Ranking minibinder variants against a Myxococcia endostatin-domain protein

The surface this binder covers is made largely of loops and an adjoining helix, rich in glycine, alanine, serine and threonine. It belongs to the collagenase NC10/endostatin domain-containing protein from Myxococcia, and the sequence shown may be one domain of it.

Target sequence: MGYVQLSRLALPIAMIGLLACSNTDSGSNTGTDAGTDSGVDSGMDSGMDSGMDSGMDSGVSERRMFVTNTVQNANLGGIAGADALCAAQAADANLEGDFKAWLSTRSSSVSDRLTRSSGPYVLVDGTMIANDWDDLVDGSIFAPINLDANGELRSGDVWTGTLATGASYPNDDCAAFTSGTGGIALCGASASTTSTWTENITPACSTGLRLYCIEQ

The starting design, a three-helix minibinder of 65 residues: NADYSDEELLEFLQQFLEYLAENDGPDAAENFAKVLASSPEQREEALEFIVADFPDFRAEFERRR

Folding the sequences together gives this model.
């Protein structure tokens, strides 16, 4: 009991502040603008929220992203089916929180559907992906989104329907991701940190790809 | 408007399942059927999806109810 709990707490949490220091002081980094950190430092203890911070209260919640550990052709059951798959894989991995698919149809984009966080996006292991939504959709990310909900590395590309700006790909979407035959839709490359992480090529709807899942 | 009773929502979703099976085969219906077994919140999200991406289906359902 205590041992297990201790191991979970000690590792990731204790020193996450140190990992976050990667966002301190780098001149061009948000540290300056956000008041987020921005070299805030405060021993993190305070940072625990004491409010020194200007910090974000402890409510600068990270939002996790993962890639599914299964592949599907573009017959996902639409956005609703894709969201259900993300929720199921998060639940199977004991991740708390509400996870939805990073998936747009021509009629419904992630920018309109999903919560756009002002806090960071991270892999399930804490690796930084982006400082906030605006950074997530600016054409590059800090690390590939290639870990599944259990933290296991997965290769393979991803149905997204989503441009690097978070807008819908306007041309084709496999009948709003309800068809696995005939047609094409936009995918992302899960190994990429450039705009191609979400906006890469348009394979056939019959292709087996993963999804990105993102905490709300 | 779009606020259906629980029974109406399930009927709407079941009819959409049948629509998918007719237009894209049983595999399309299978993946959507998982939404019918999901939580009430996921069923409401399915309604929003259908309204956004299949407005002609929604309009036909409303005409008949």
């Amino acid at each position: 009991m205590g041992y297990v709990q201790l191991s979970r707490l000690a590792l990731p949490i204790a020193m996450i502040g140190l990992l976050a220091c990667s966002n301190t002081d780098s001149g061009s980094n948000t540290g300056t603008d956000a008041g987020t950190d921005s070299g805030v430092d405060s021993g993190m203890d305070s940072g625990m929220d004491s409010g020194m911070d200007s910090g974000m209260d402890s409510g600068v919640s990270e939002r996790r992203m993962f890639v599914t550990n299964t592949v599907q052709n573009a017959n996902l059951g639409g956005i609703a089916g894709a969201d259900a798959l993300c929720a199921a894989q998060a639940a199977d991995a004991n991740l708390e929180g509400d996870f939805k698919a990073w998936l747009s149809t021509r009629s419904s984009s992630v920018s309109d559907r999903l919560t756009r966080s002002s806090g960071p996006y991270v892999l399930v292991d804490g690796t930084m992906i982006a400082n906030d939504w605006d950074d997530l959709v600016d054409g590059s990310i800090f690390a590939p989104i290639n870990l599944d909900a259990n933290g296991e590395l997965r290769s393979g590309d991803v149905w997204t329907g989503t441009l690097a700006t978070g807008a819908s790909y306007p041309n084709d979407d496999c009948a709003a991701f309800t068809s696995g035959t005939g047609g094409i839709a936009l995918c992302g490359a899960s190994a990429s940190t450039t705009s191609t992480w979400t906006e890469n090529i348009t394979p056939a709807c019959s292709t087996g790809l993963r999804l990105y899942c993102i905490e709300q | 408007n779009a606020d259906y009773s629980d029974e109406e929502l399930l009927e709407f979703l079941q009819q959409f399942l049948e629509y998918l099976a007719e237009n894209d085969g049983p595999d399309a219906a299978e993946n959507f059927a998982k939404v019918l077994a999901s939580s009430p919140e996921q069923r409401e999200e399915a309604l929003e999806f259908i309204v956004a991406d299949f407005p002609d289906f929604r309009a036909e359902f409303e005409r008949r109810r």

All structures and outcomes here are predictions from a model, with no experiment to check them. Each mutant is made from the best design so far, called the reference, and compared with it. Residues belong to the binder unless marked as the target's.

In helix 2, D27 makes a backbone hydrogen bond to target N75, while A46 in helix 3 grazes target A80. How does D27S+A46Y compare with the start?

Result: It ranks far lower, and the model cannot place the binder reliably. Tyrosine may be too bulky beside the target helix, though the loss of aspartate could also matter.

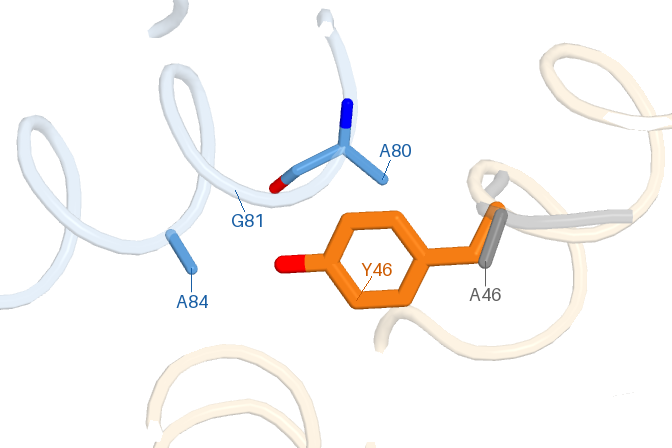
A46Y is shown near target A80, G81 and A84, with the old side chain gray, the new one orange and target residues blue. Here and below, any dashes link polar atoms that lie close in one sampled model; the text counts only contacts that most of the models share.

A2 sits in the loop at the binder's N terminus and has no lasting contact with the target. What does A2L do?

Result: Predicted affinity falls. Leucine finds no steady partner either, and although the binder shifts, the contacts do not explain the drop.

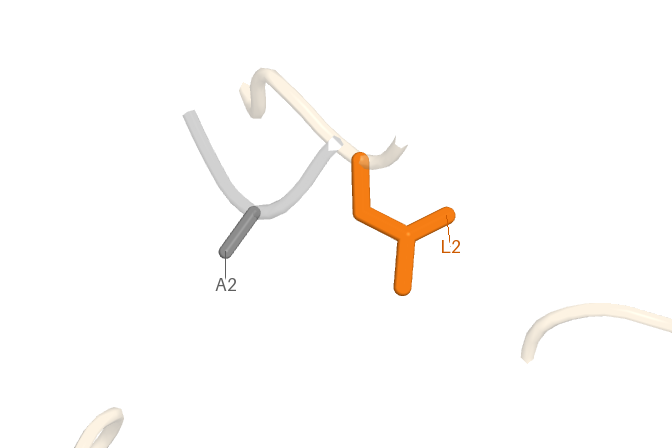
A2L is shown with no target residue close enough to draw.

S38, in the loop between helices 2 and 3, makes no consistent target contact. How does S38G fare?

Result: The mutant ranks higher and becomes the reference. The binder shifts, with G38 still off the interface. Glycine's backbone freedom may let the helices settle more favorably.

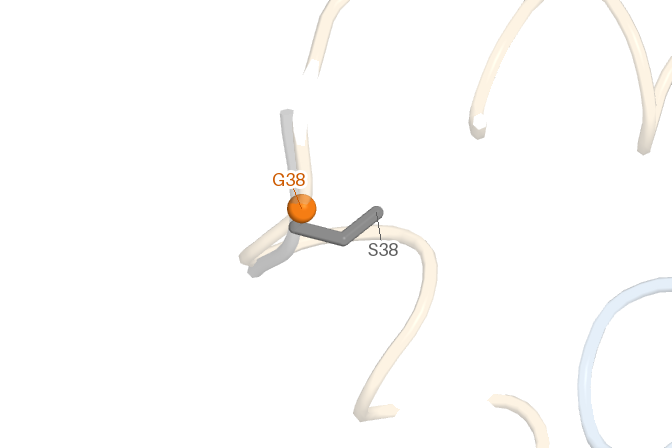
S38G appears without any nearby target residue.

In helix 3, E45 lies near the like-charged target D83, and F49 rests against target G78, I79 and A176. What follows from E45K+F49S?

Result: The modelled interface deteriorates sharply. The binder sits differently, and both new residues merely brush target A80. Losing the aromatic ring probably outweighs any relief of charge repulsion, but the two effects are not separated.

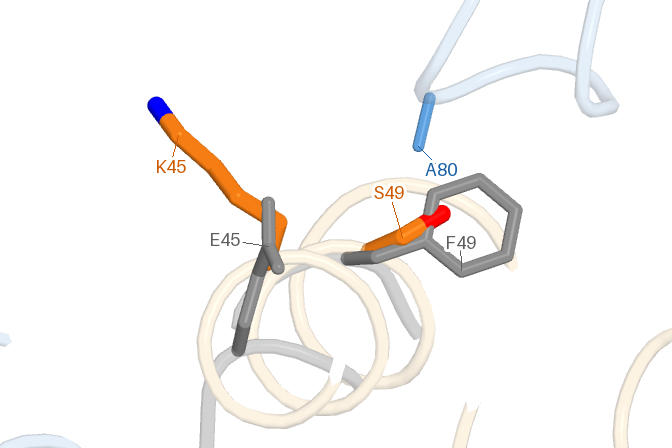
E45K and F49S are shown with target A80.

N31 in helix 2 hydrogen-bonds to the backbone of target N75 and leans on target L76. What is the effect of N31H?

Result: Predicted affinity rises, and N31H joins S38G in the reference. Histidine keeps those contacts, adds a further hydrogen bond to target N75, and lies against target N75 and G77. Its flat, polar ring seems suited to covering this loop while bonding to it. As the binder shifts, D24 gains a hydrogen bond to target T178 and packing against target S179, V35 reaches target G81, and D53 loses its hydrogen bond to target S107.

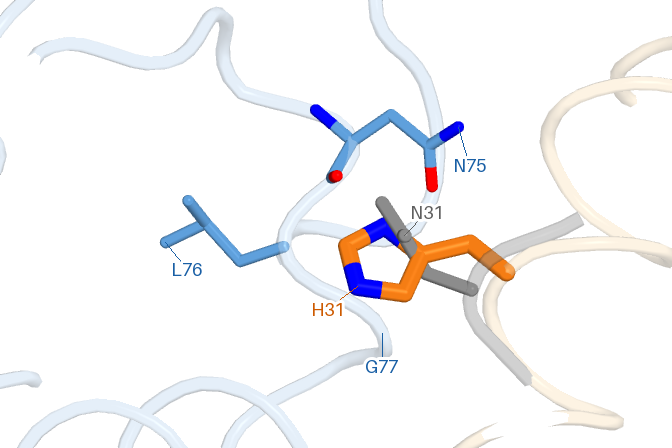
N31H is shown beside target N75, L76 and G77.

Its neighbor E30 has no steady partner on the target. Where does E30Q rank?

Result: It ranks about the same and is not kept. The pose shifts, but glutamine also stays free of lasting contact, suggesting that this charge matters little.

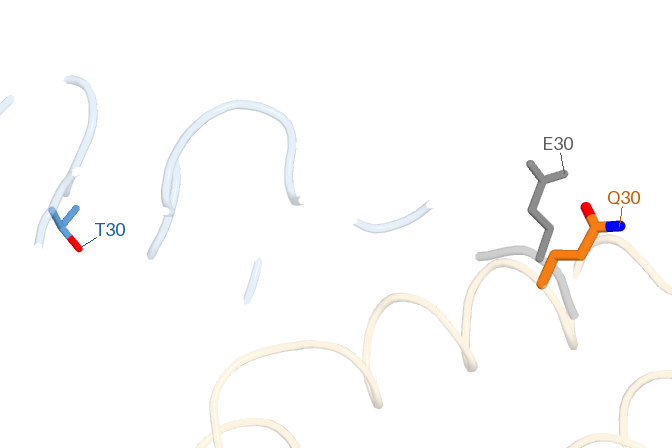
E30Q is shown with target T30.

Neither E18 in helix 1 nor the loop residue G38 engages the target consistently. What happens with E18Y+G38N?

Result: This mutant is far inferior by the score. The binder adopts another pose, with neither new residue in steady contact. An indirect effect on the helix or the loop is possible, but the contacts offer no explanation.

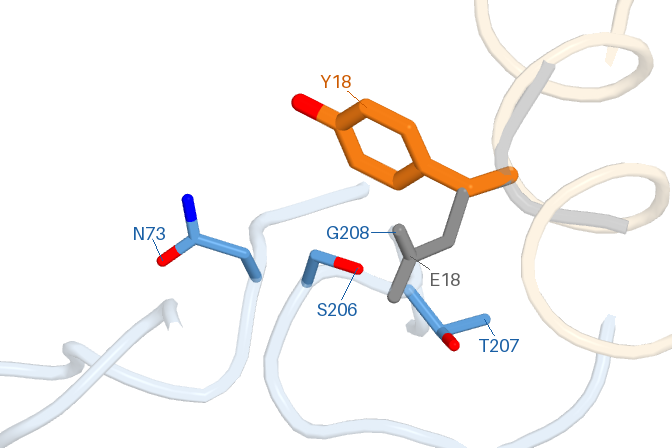
E18Y is shown with target N73, S206, T207 and G208.

D53 in helix 3 hydrogen-bonds to target T105 and fits against target T105 and A176, close to the negative charge of target D173. How does D53N compare?

Result: Predicted affinity decreases greatly, and no dependable pose emerges. Asparagine is similar in size and removes the like charge, so the carboxylate's strength as a hydrogen-bond acceptor may count for more than the repulsion.

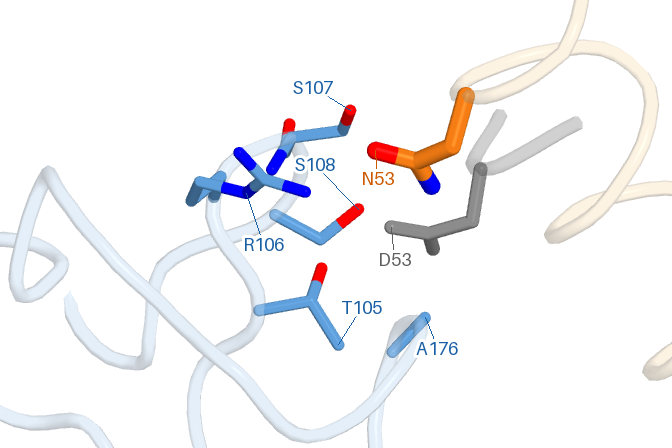
D53N is shown among target T105, R106, S107, S108 and A176.

F32 in helix 2 lies against target G77. What comes of adding a hydroxyl with F32Y?

Result: The mutant ranks much lower, and its position on the target is uncertain. Glycine lets a ring approach the target backbone closely, perhaps leaving neither room nor a partner for the hydroxyl.

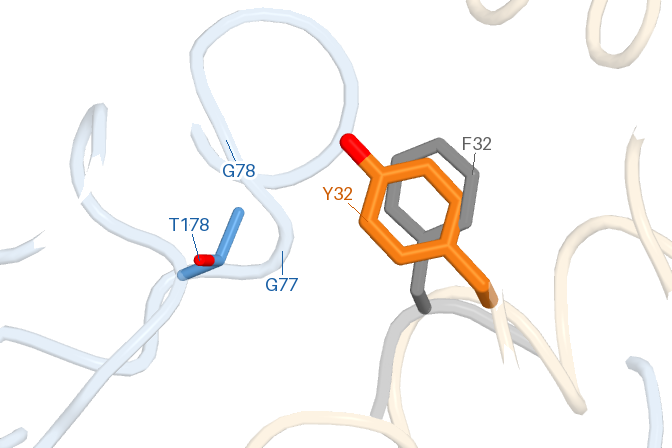
F32Y is shown near target G77, G78 and T178.

A29, also in helix 2, lacks a lasting target contact. How does A29N fare?

Result: It is inferior by the score. The binder takes a different pose, in which asparagine only skims target N75. Asparagine favors helices less than alanine does, which may unsettle this segment.

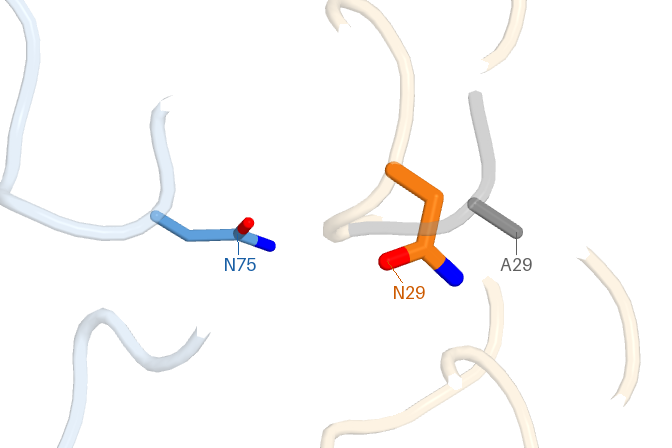
A29N is shown beside target N75.

L36 in helix 2 makes only glancing contact with target L11. What does L36Q do?

Result: Predicted affinity falls steeply, leaving no reliable placement. So light a contact hardly accounts for this; leucine may instead support the binder's own hydrophobic core.

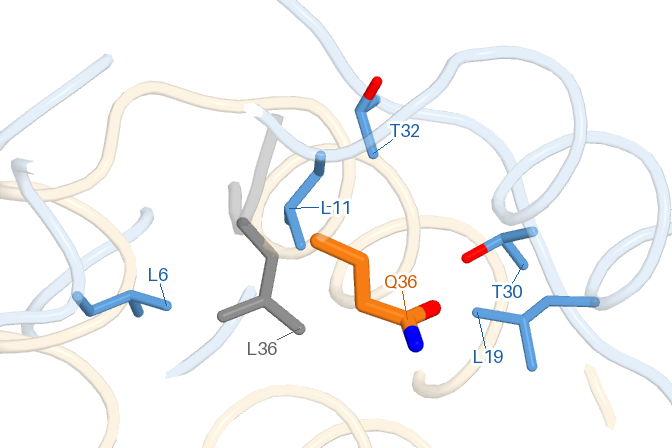
L36Q is shown with target L6, L11, L19, T30 and T32.

D27 retains its backbone hydrogen bond to target N75, and F49 now covers target G78, I79, A176 and T178. Where does D27P+F49A rank?

Result: Far lower, with no trustworthy pose. Alanine removes the ring that spans these target segments, and proline could distort the local backbone, so either mutation might be responsible.

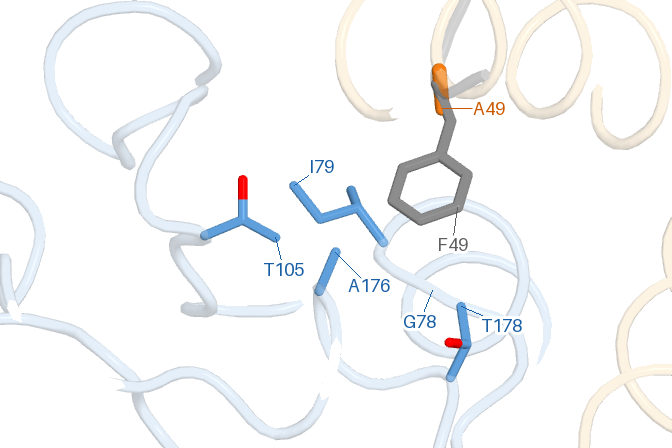
F49A is shown facing target G78, I79, T105, A176 and T178.

In helix 1, D6 rests on target L9 and L10 lightly touches target L11. What is the effect of D6Q+L10H?

Result: The modelled interface deteriorates severely, and the binder's placement becomes uncertain. Histidine might disrupt packing between the binder's helices, although its effect cannot be told apart from that of D6Q.

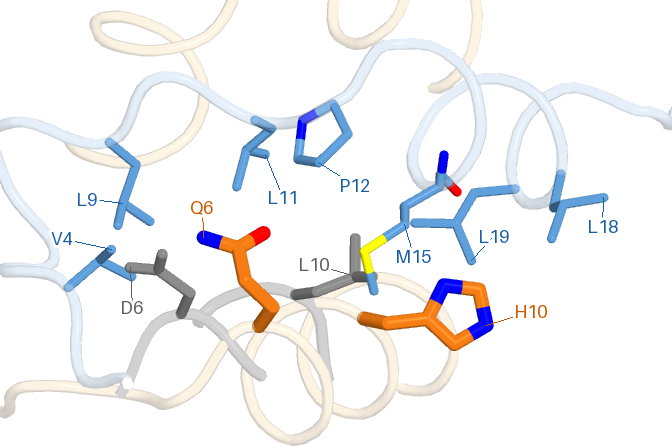
D6Q and L10H are shown with target residues including L9, L11, P12 and M15.

E30 has no stable target contact, whereas F49 meets target G78, I79, A176 and T178. How does E30L+F49W compare?

Result: Predicted affinity decreases sharply, and the model settles on no convincing pose. Since E30Q is tolerated, an oversized tryptophan is a reasonable suspect, but leucine at position 30 is not tested alone.

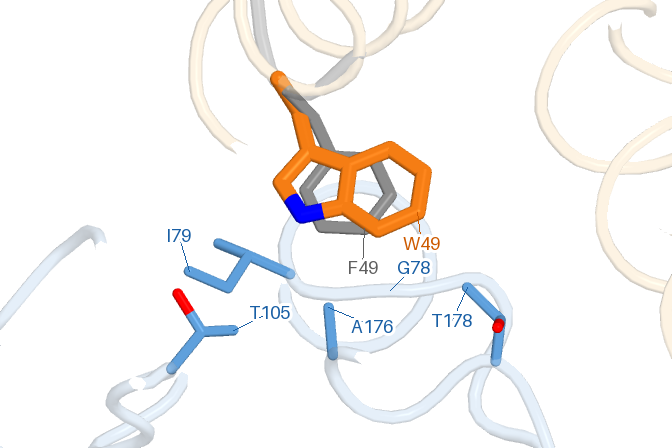
F49W is shown against target G78, I79, T105, A176 and T178.

The ring of F32 sits on target G77. What happens with the aliphatic replacement F32L?

Result: The mutant ranks far lower and cannot be placed with confidence. Together with F32Y, this suggests a need for a flat, nonpolar ring, whether for meeting the target or for the binder's own fold.

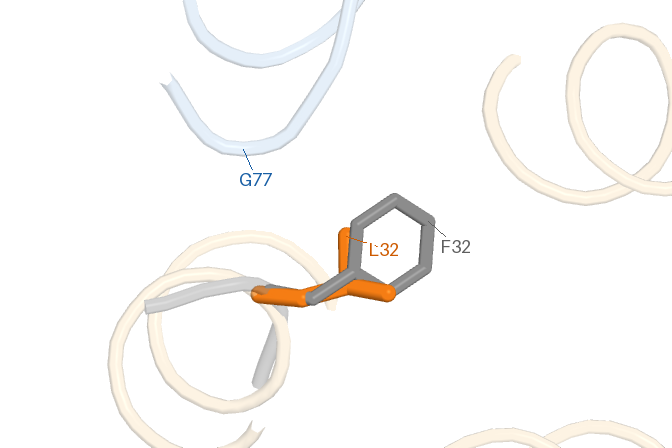
F32L is shown beside target G77.

A2 now brushes target G2 and Y3, while D24 in helix 1 hydrogen-bonds to target T178 and lies against target S179. What follows from A2L+D24Y?

Result: The modelled interface improves, and both mutations enter the reference. L2 has no steady contact, and Y24 gives up the hydrogen bond while packing against target A175 and S179. A broad ring over these small residues is a plausible source of the gain, especially as A2L alone ranks lower in the starting design, but no mutant isolates D24Y.

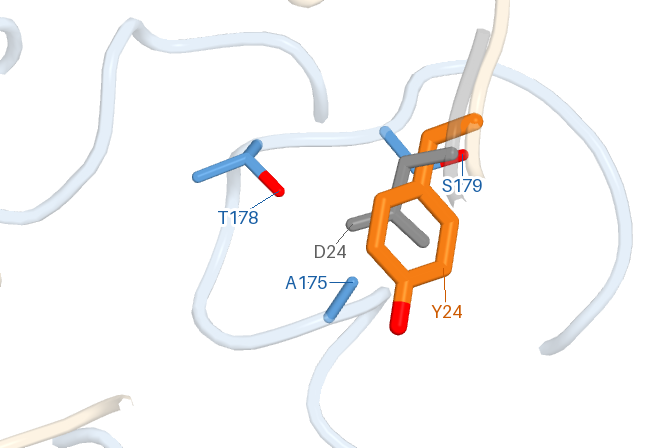
D24Y is shown with target A175, T178 and S179.

The best design overall is A2L+D24Y+N31H+S38G. It ranks far higher than the start, and its interface is predicted with confidence.

Final sequence: NLDYSDEELLEFLQQFLEYLAENYGPDAAEHFAKVLAGSPEQREEALEFIVADFPDFRAEFERRR

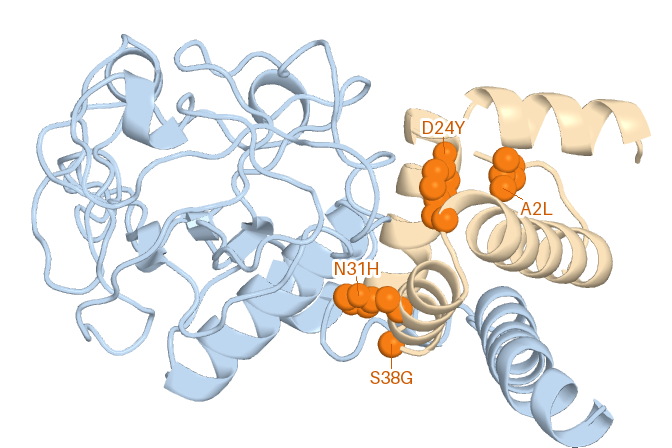
The whole final complex is shown with the target pale blue, the binder pale orange and side chains that differ from the start as orange spheres.

The predictions favor a binder that lays rings over this target's small residues and anchors them with hydrogen bonds. Along target N75 to G81, that means histidine at binder position 31 and phenylalanine at 32, supported by V35 and the backbone hydrogen bond of D27. F49 bridges target G78 and I79 to target A176 and T178, while L20, Y24 and F54 add packing along the target loop from A175 to S179. Position 53 favors aspartate facing target T105, even with a like charge nearby in the earlier models. Away from the main contacts, glycine is preferred at 38, alanine at 29 and leucine at 36.

The predictions disfavor asparagine at 53, tyrosine or leucine at 32, and polar amides at 29 or 36. Shrinking or enlarging F49 and adding bulk at 46 also look best avoided, though that evidence comes only from paired mutations.